Q: The target is the putative mitochondrial ribosomal protein s6-2 from Eimeriorina: MVFYETFVLFSKRVQRADIRQLLKQQEALITKHHGSMLAVRDLGWRKTAFRVIKPRQGIFWFGRLFYFSFGANPAAITEMSQSLQSTNGVLRHATVRMKKRHNLMTYNHYIHARD

The starting nanobody, numbered sequentially, is: QVQLVESGGGLVQAGGSLRLSCAASGRTSSLKTMGWFRQAPGKEREFVAAIRLRDGQTYYADSVKGRFTISRDNAKNTVYLQMNSLKPEDTAVYYCAAAGYLVFTFDTDILYAYWGQGTQVTVSS

Predicted complex (target, then binder):
């Protein structure tokens, strides 16, 4: 089992029910791959720098940023990413592998970008 | 796979007290976060209180802090909301909510996976 964090940036136009449904779908994929969702957080409205990994293309996006951490088999990542990419209203998403599970309790390492 | 049943609602005079209960059944050993939300007619659902089941850490909306107390009985898989010094503006349907994961932003209702049917609390002046 490997531990991951996923960040999802939603459009302004996404309804609350759609966000909840997406989280349920992601949790179902995690469970399919013998894993567990560990923690979730609504990071609020953000001008996110997801593109910092590509600094020469640092286009800024606005949206409602959500976070969840989970453990699963690595095969889950491809399926989860494909599901996020196909979901209307998801502007951006990123998944990062975590080294230690105890980092789930200290979310201060998340970027809080304000516009 | 988890069912939540609220009880303890009713009619009470302003300044009075009421204790709500939320009994969880099913795969309750997986639950990590439980909380209470309320919705008055014509208003959006609002956060009241939450508790982390492992360590008992609690969180409250500012509007209820000092008056309401959330607590748990892990042996009975039950969470309580003790409501003191009730005001007419506390009148609402109170919903129990739960998740099998930690919900760090406790006031964000869309992060809770399981919900009860609600119990009516009416505070008369």
């Amino acid at each position: 089992m490997v531990f991951y964090e996923t960040f999802v940036l939603f459009s302004k136009r996404v309804q609350r029910a759609d966000i909840r449904q997406l989280l349920k779908q992601q949790e179902a994929l995690i469970t399919k791959h013998h894993g567990s969702m560990l923690a979730v957080r609504d990071l609020g409205w953000r001008k996110t720098a997801f593109r910092v990994i590509k600094p020469r293309q640092g286009i800024f996006w606005f949206g409602r940023l959500f976070y969840f951490s989970f453990g699963a088999n690595p095969a889950a990542i491809t399926e989860m990413s494909q599901s996020l990419q196909s979901t209307n209203g998801v502007l951006r998403h990123a998944t990062v592998r975590m080294k230690k599970r105890h980092n789930l309790m200290t979310y201060n390492h998340y970027i809080h970008a304000r516009d | 796979q988890v069912q939540l049943v609220e009880s303890g609602g009713g009619l009470v005079q302003a300044g009075g007290s009421l204790r709500l209960s939320c009994a969880a059944s099913g795969r309750t050993s997986s639950l990590k976060t439980m909380g209470w939300f309320r919705q008055a007619p014509g208003k959006e659902r609002e956060f009241v209180a939450a508790i982390r089941l492992r360590d008992g850490q609690t969180y409250y909306a500012d509007s209820v802090k000092g008056r309401f107390t959330i607590s748990r009985d892990n042996a009975k898989n039950t969470v309580y909301l003790q409501m003191n010094s009730l005001k007419p503006e506390d009148t609402a349907v109170y919903y129990c909510a739960a998740a099998g994961y930690l919900v760090f932003t406790f006031d964000t209702d869309i992060l809770y996976a399981y919900w009860g049917q609600g119990t009516q609390v009416t505070v008369s002046s």

A: Every structure and outcome here is a model's prediction, plausible but never measured.

Q: Round one makes Thr108→His and Ile110→His in the binder's CDR3. Thr108 touches the target's Asp42, and Ile110 its Arg16, Ile19 and Phe66. What happens?

A: The variant underperforms badly in silico, with no reliable pose. Polar histidine may suit the greasy Ile19 and Phe66 patch poorly, though either swap could be responsible.

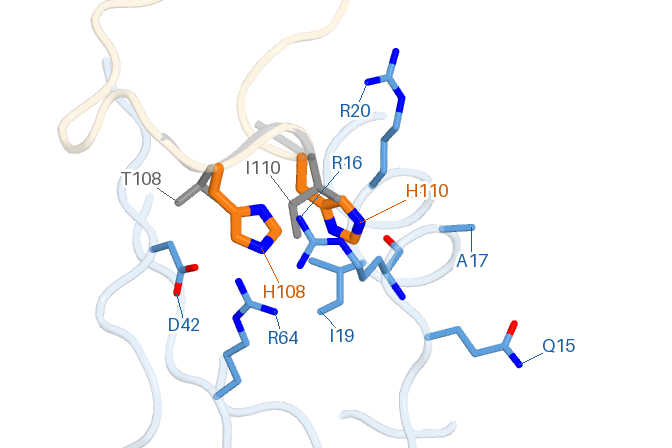
Thr108→His and Ile110→His, overlaid on the earlier pose near target Arg16, Ile19 and Asp42, with old side chains gray, new ones orange and the target blue. The close-ups each come from a single predicted structure, whose polar contacts are dashed; only those that persist from model to model count as bonds in the text.

Q: Next come Val103→Ala and Thr105→Asn. Val103 rests on target Val40, while Thr105 hydrogen-bonds to the backbone of target Asp42.

A: The prediction is about level, so the starting design remains the template for further swaps. Ala103 only grazes Val40, but Asn105 keeps the hydrogen bond. The valine's packing seems dispensable.

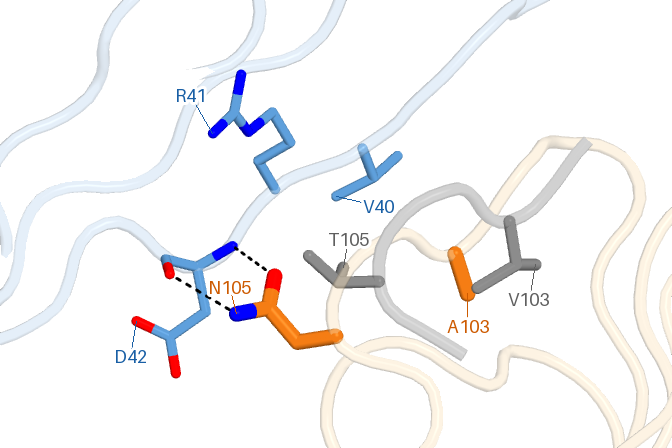
Val103→Ala and Thr105→Asn beside target Val40, Arg41 and Asp42.

Q: What about Thr105→Lys, at that Asp42 contact, with Ile110→Tyr, on the target's Ile19 and Phe66 patch?

A: They come out far behind in the prediction. Tyr110 gains hydrogen bonds to target Asp42 and Arg64, but Lys105 loses its backbone bond and brings positive charge near Arg64. Binder Asp109 also loses its salt bridge to target Arg16. Repulsion and crowding may outweigh the gains.

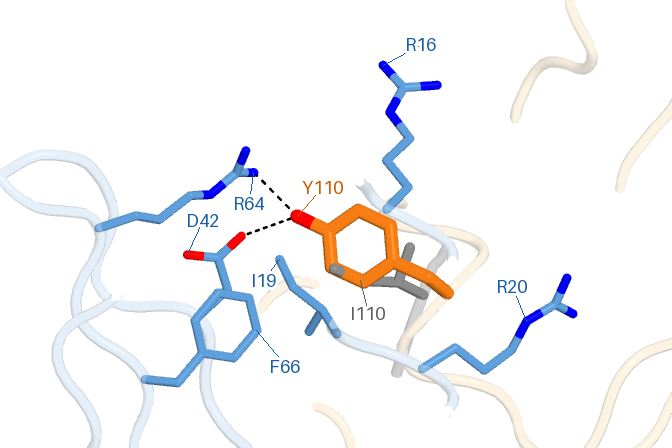
Ile110→Tyr among target Arg16, Ile19, Asp42, Arg64 and Phe66.

Q: Round four pairs Phe104→Met with Thr105→Tyr. Phe104 lies against target Ala39 and Arg41 and bonds backbone to backbone with Val40; Thr105 holds Asp42.

A: The calculation strongly disfavors the pair and finds no dependable pose. A bulky tyrosine might not fit beside this target strand, but no contacts are available to confirm that.

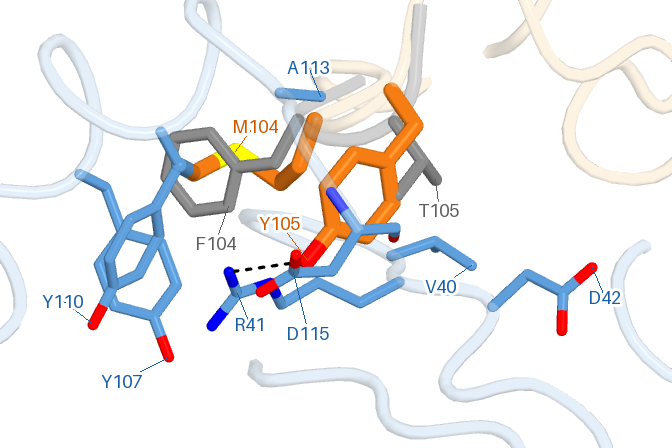
Phe104→Met and Thr105→Tyr near target Val40, Arg41 and Asp42.

Q: And Tyr101→Ile with Tyr112→Trp? Tyr101 covers target Glu27, Met37, Leu38 and Val40, whereas Tyr112 just brushes Arg20.

A: This falls far behind the template. The binder shifts, Ile101 lands on target Leu23 and Lys24, and binder Leu102 loses its backbone bonds to Leu38 and Val40. Trp112 still only brushes Arg20. The ring at 101 probably helps align the loop with the target strand.

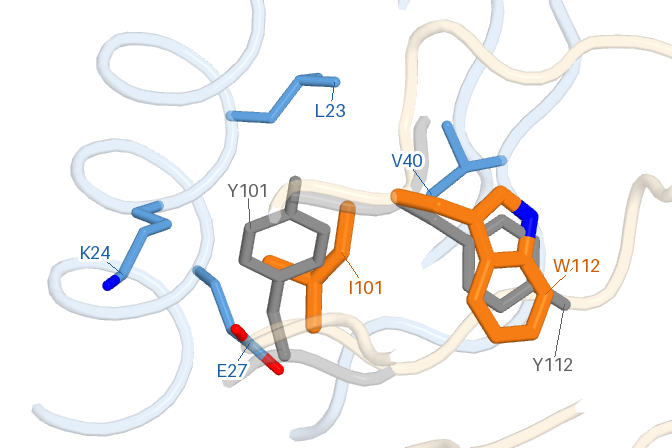
Tyr101→Ile and Tyr112→Trp near target Leu23, Lys24 and Glu27, with the old binder overlaid on the new pose.

Q: Round six tries Thr105→Ala and Tyr114→Ile. The threonine bonds to target Asp42, and the tyrosine has no lasting contact.

A: The calculation has no real preference, and the template stays. Ala105 hardly reaches Asp42, but binder Phe104 gains a backbone bond to it, which may compensate. Ile114 makes no steady contact either.

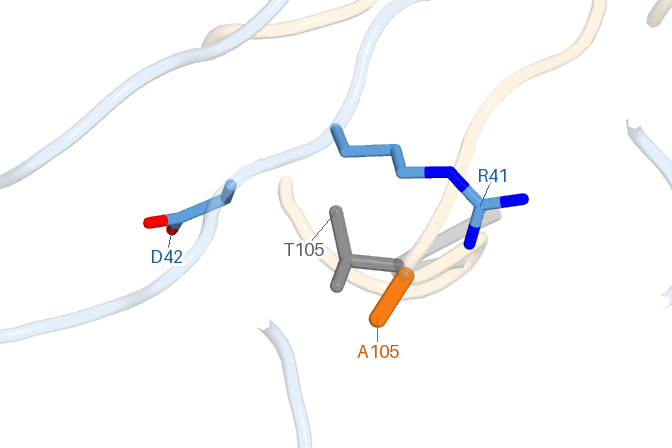
Thr105→Ala beside target Arg41 and Asp42.

Q: Now Val103→Ala and Thr105→Asn return with Phe104→Leu. The old residues lie along the target strand from Ala39 to Asp42.

A: This outperforms in silico and becomes the template. Leu104 keeps the backbone bond and packs against Ala39, Val40 and Arg41, while Asn105 touches Arg41 and bonds to Asp42. The other two swaps were neutral together, so leucine likely makes the difference, perhaps fitting the strand more snugly than a flat ring.

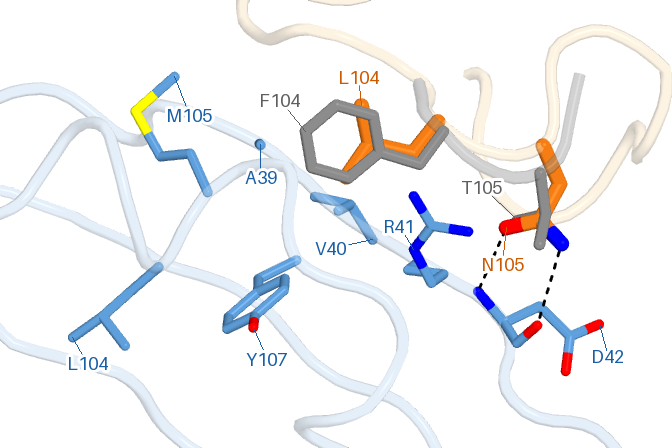
Phe104→Leu and Thr105→Asn along target Ala39, Val40, Arg41 and Asp42.

Q: Round eight combines Arg27→Lys in CDR1, Asn105→Ser and Leu111→Tyr. Arg27 skims target Thr31, Asn105 bonds to Asp42, and Leu111 sits on Val40 and Phe66.

A: It is heavily disfavored by the calculation. Lys27 still skims Thr31, Ser105 lets go of the target, and Tyr111 reaches Arg41 and the Asp42 backbone. Since alanine was tolerated at 105, the enlarged residue at 111 is the likelier culprit.

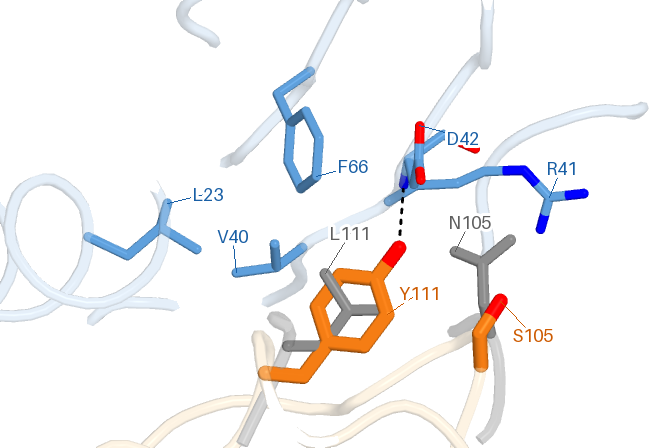
Asn105→Ser and Leu111→Tyr near target Val40, Asp42 and Phe66.

Q: How do Leu111→Phe, Tyr112→Arg and Tyr114→Phe fare? Leu111 contacts target Val40 and Phe66; the tyrosines lightly touch the helix at Arg20, Lys24 and Glu27.

A: They underperform severely in silico, without a trustworthy pose. A ring may crowd position 111, and Arg112 could be repelled by target Arg20.

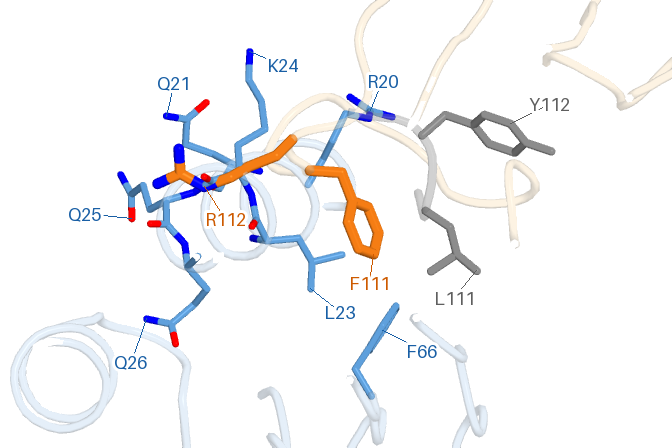
Leu111→Phe and Tyr112→Arg, overlaid on the earlier pose near target Arg20, Leu23 and Phe66.

Q: Round ten has Asp109→Tyr and Leu111→Trp. Asp109 forms a salt bridge with target Arg16, and Leu111 meets Val40 and Phe66.

A: The prediction puts it far behind, with no settled pose. Tyrosine cannot supply the negative charge, and tryptophan is bulkier than either ring already tried at 111. Both could hurt.

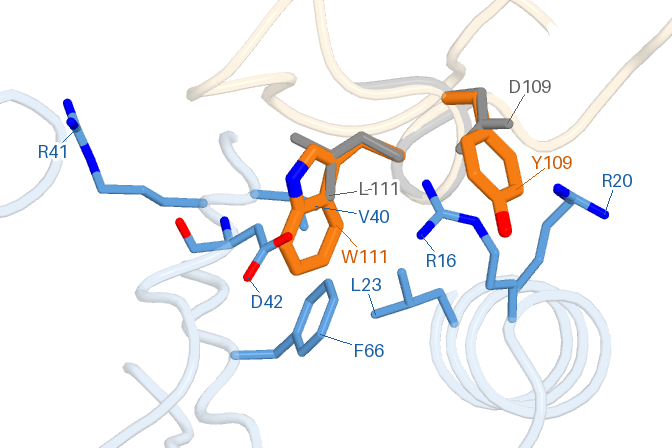
Asp109→Tyr and Leu111→Trp, overlaid on the earlier pose near target Arg16, Val40 and Phe66.

Q: Then Tyr101→Phe, Leu102→Met and Asn105→Asp? Tyr101 touches target Glu27, Met37 and Val40, Leu102 pairs with the Leu38 and Val40 backbone, and Asn105 bonds to Asp42.

A: The trio is strongly disfavored. Phe101 loses Glu27, yet Met102 keeps the pairing and Asp105 adds a salt bridge to target Arg41. These contacts don't explain so large a drop, though an acid beside Asp42 may be costly.

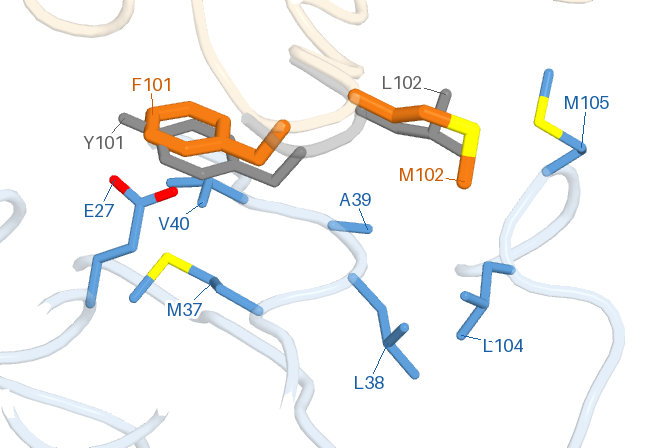
Tyr101→Phe and Leu102→Met near target Glu27, Met37, Leu38 and Val40.

Q: Round twelve makes Gly100→Asn and Thr108→Asn. Gly100 scarcely meets target Glu27 and Met37; Thr108 leans on Asp42.

A: The pair comes out ahead in the prediction and is carried forward. Asn100 hydrogen-bonds to Glu27, and Asn108 to both Arg16 and Asp42. Binder Asp109 gains a salt bridge to target Arg20. Small amides can donate and accept hydrogen bonds, which plausibly suits this mix of charges, though neither swap is tested alone.

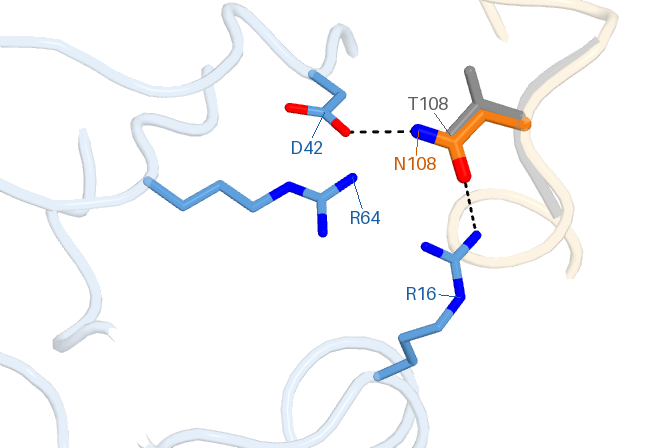
Thr108→Asn with target Arg16, Asp42 and Arg64.

Q: What of Leu102→Lys, Ile110→Ala and Leu111→Lys? Leu102 lies on target Ala39, Ile110 on Arg16, Ile19 and Phe66, and Leu111 on Val40 and Phe66.

A: That variant underperforms by a wide margin, and its pose is uncertain. Removing three hydrophobic side chains and adding two charges probably undoes the interface's core.

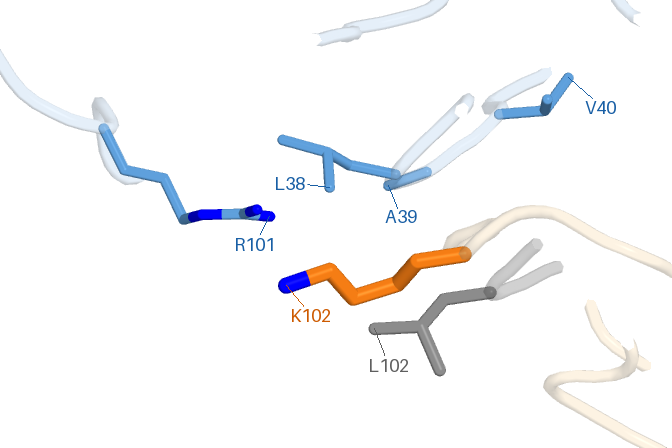
Leu102→Lys, overlaid on the earlier pose near target Leu38, Ala39 and Val40.

Q: Round fourteen brings Arg52→Tyr in CDR2 and Ala113→Leu. Arg52 has no consistent contact, and Ala113 touches target Lys24.

A: The calculation favors this, making it the new template. Leu113 packs against Lys24 and adds a hydrogen bond involving the backbone, while Tyr52 grazes target Arg114. Leucine may cover the lysine's greasy stem, and losing an arginine may help near a basic target.

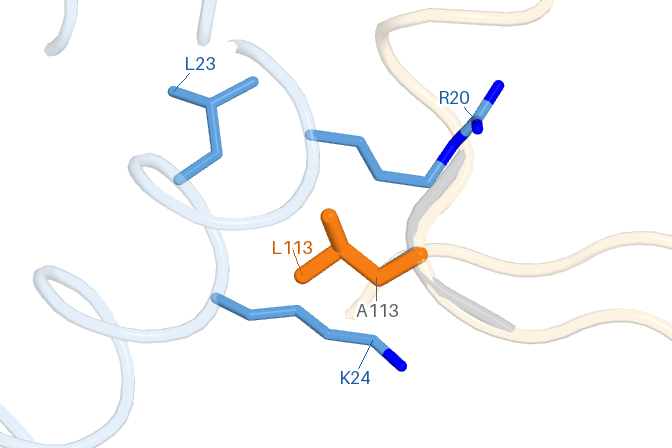
Ala113→Leu by target Arg20, Leu23 and Lys24, with the old binder overlaid on the new pose.

Q: Suppose we take Asn100→Phe and Asn108→Arg. The first asparagine bonds to target Glu27, the second to Arg16 and Asp42.

A: It is roughly a tie in silico, so both asparagines stay. Phe100 packs on Glu27 without the hydrogen bond. Arg108 forms a salt bridge with Asp42 but sits near target Arg64, so gains and losses may cancel.

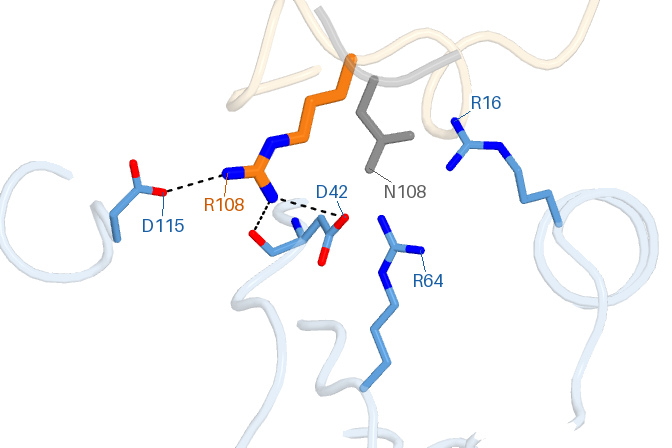
Asn108→Arg among target Arg16, Asp42 and Arg64.

Q: Round sixteen is Asp55→Met in CDR2 with Tyr101→Lys. Asp55 rests on target Tyr107, and Tyr101 on Met37, Leu38 and Val40.

A: It comes out far behind. Met55 keeps Tyr107, but Lys101 trades Leu38 for Ala39, and binder Lys32 loses its hydrogen bond to target Ser36. A flexible, charged chain is likely a poor substitute for a ring on this hydrophobic surface.

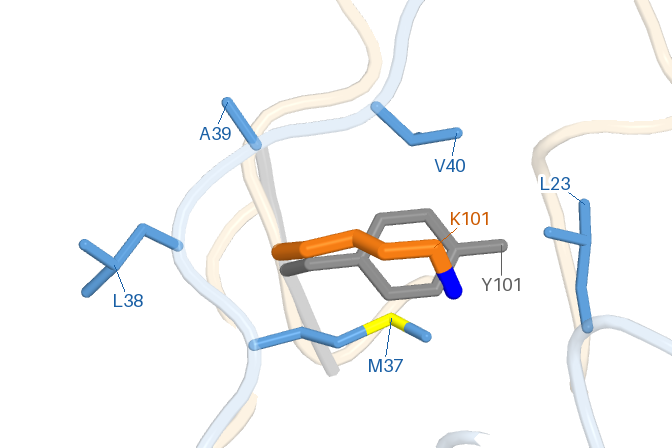
Tyr101→Lys against target Met37, Leu38, Ala39 and Val40.

Q: And Tyr59→Trp with Tyr101→Phe? Tyr59, in CDR2, has no stable contact; Tyr101 covers target Met37, Leu38 and Val40.

A: The prediction hardly moves, and the template is unchanged. Trp59 reaches target Tyr107, while Phe101 retains Met37 and Val40. The ring seems to matter more than the hydroxyl, which suggests round eleven's loss came from its other swaps.

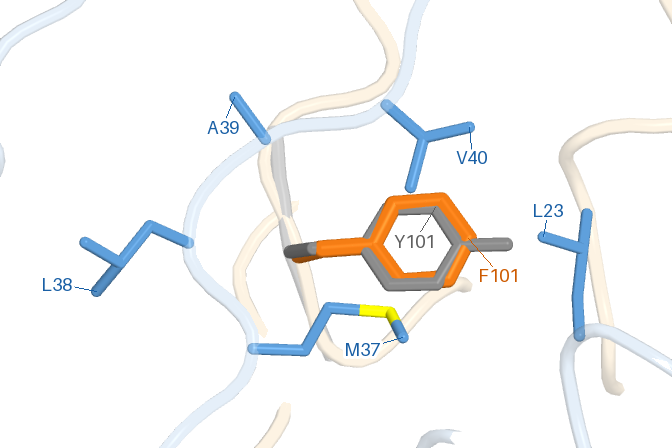
Tyr101→Phe against target Met37, Leu38 and Val40.

Q: Round eighteen joins Arg54→Ile to Tyr101→Lys. Arg54, in CDR2, bonds to the backbone of target Met105, and Tyr101 lies on the strand at Met37, Leu38 and Val40.

A: The calculation disfavors it sharply. Ile54 loses the bond, Lys101 loses Leu38, and binder Lys32 again releases target Ser36. Two large losses sharing Lys101 point toward the lysine, though Ile54 may contribute.

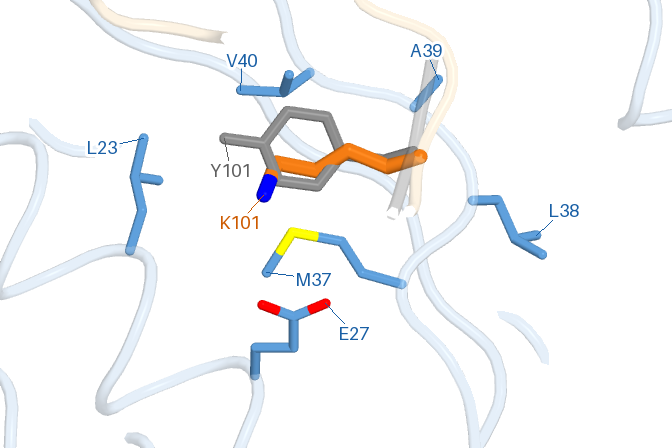
Tyr101→Lys near target Glu27, Met37, Leu38 and Val40.

Q: What about Tyr52→His, Asp55→Pro and Tyr101→Leu? Tyr52 brushes target Arg114, Asp55 touches Tyr107, and Tyr101 spans Met37, Leu38 and Val40.

A: They underperform in silico, plainly but less drastically. His52 loses contact, Pro55 keeps Tyr107, and Leu101 holds Met37 and Val40. Leucine may only partly replace the ring, but the CDR2 swaps could share the blame.

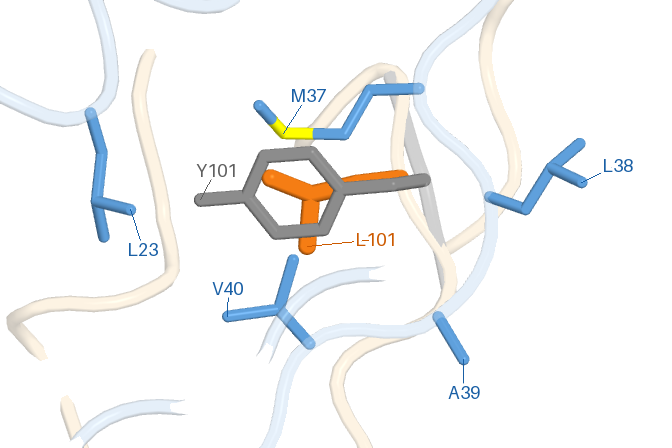
Tyr101→Leu against target Met37, Leu38 and Val40.

Q: Which design is best overall?

A: The round fourteen template, far ahead of the start in the prediction and with a confidently modelled interface. It carries Arg52→Tyr, Gly100→Asn, Val103→Ala, Phe104→Leu, Thr105→Asn, Thr108→Asn and Ala113→Leu.

Its sequence is: QVQLVESGGGLVQAGGSLRLSCAASGRTSSLKTMGWFRQAPGKEREFVAAIYLRDGQTYYADSVKGRFTISRDNAKNTVYLQMNSLKPEDTAVYYCAAANYLALNFDNDILYLYWGQGTQVTVSS

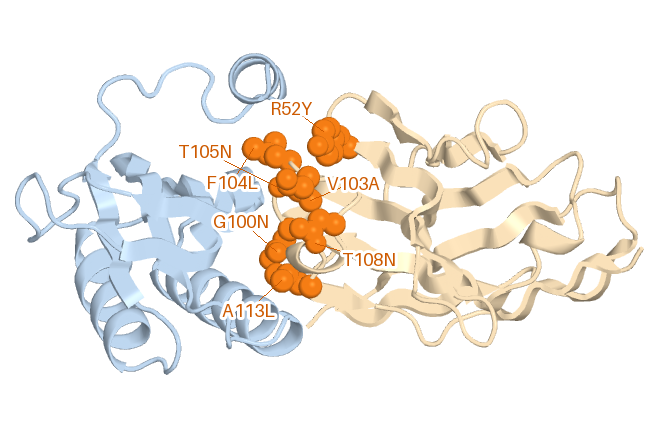
The final complex, with the target pale blue, the binder pale orange and the changed side chains as orange spheres.

Q: So what does this target want from a binder?

A: The predictions favor a CDR3 that pairs with the target strand at Leu38 and Val40, through leucines at binder positions 102 and 104. They favor an aromatic ring at 101, and branched hydrophobic residues at 110 and 111 over the target's Ile19, Phe66 and Val40.

Around that core, they favor Asp109 facing target Arg16 and Arg20, and Leu113 against Lys24. Asparagines at 100, 105 and 108 suit the target's Glu27, Asp42 and Arg16, though those positions tolerate some alternatives.

Variants with lysine in the hydrophobic core, rings at 110 or 111, large residues at 105, or no ring at 101 are disfavored, although each of those swaps came with others. Extra hydrogen bonds or salt bridges do not rescue a design whose core appears to fit less well.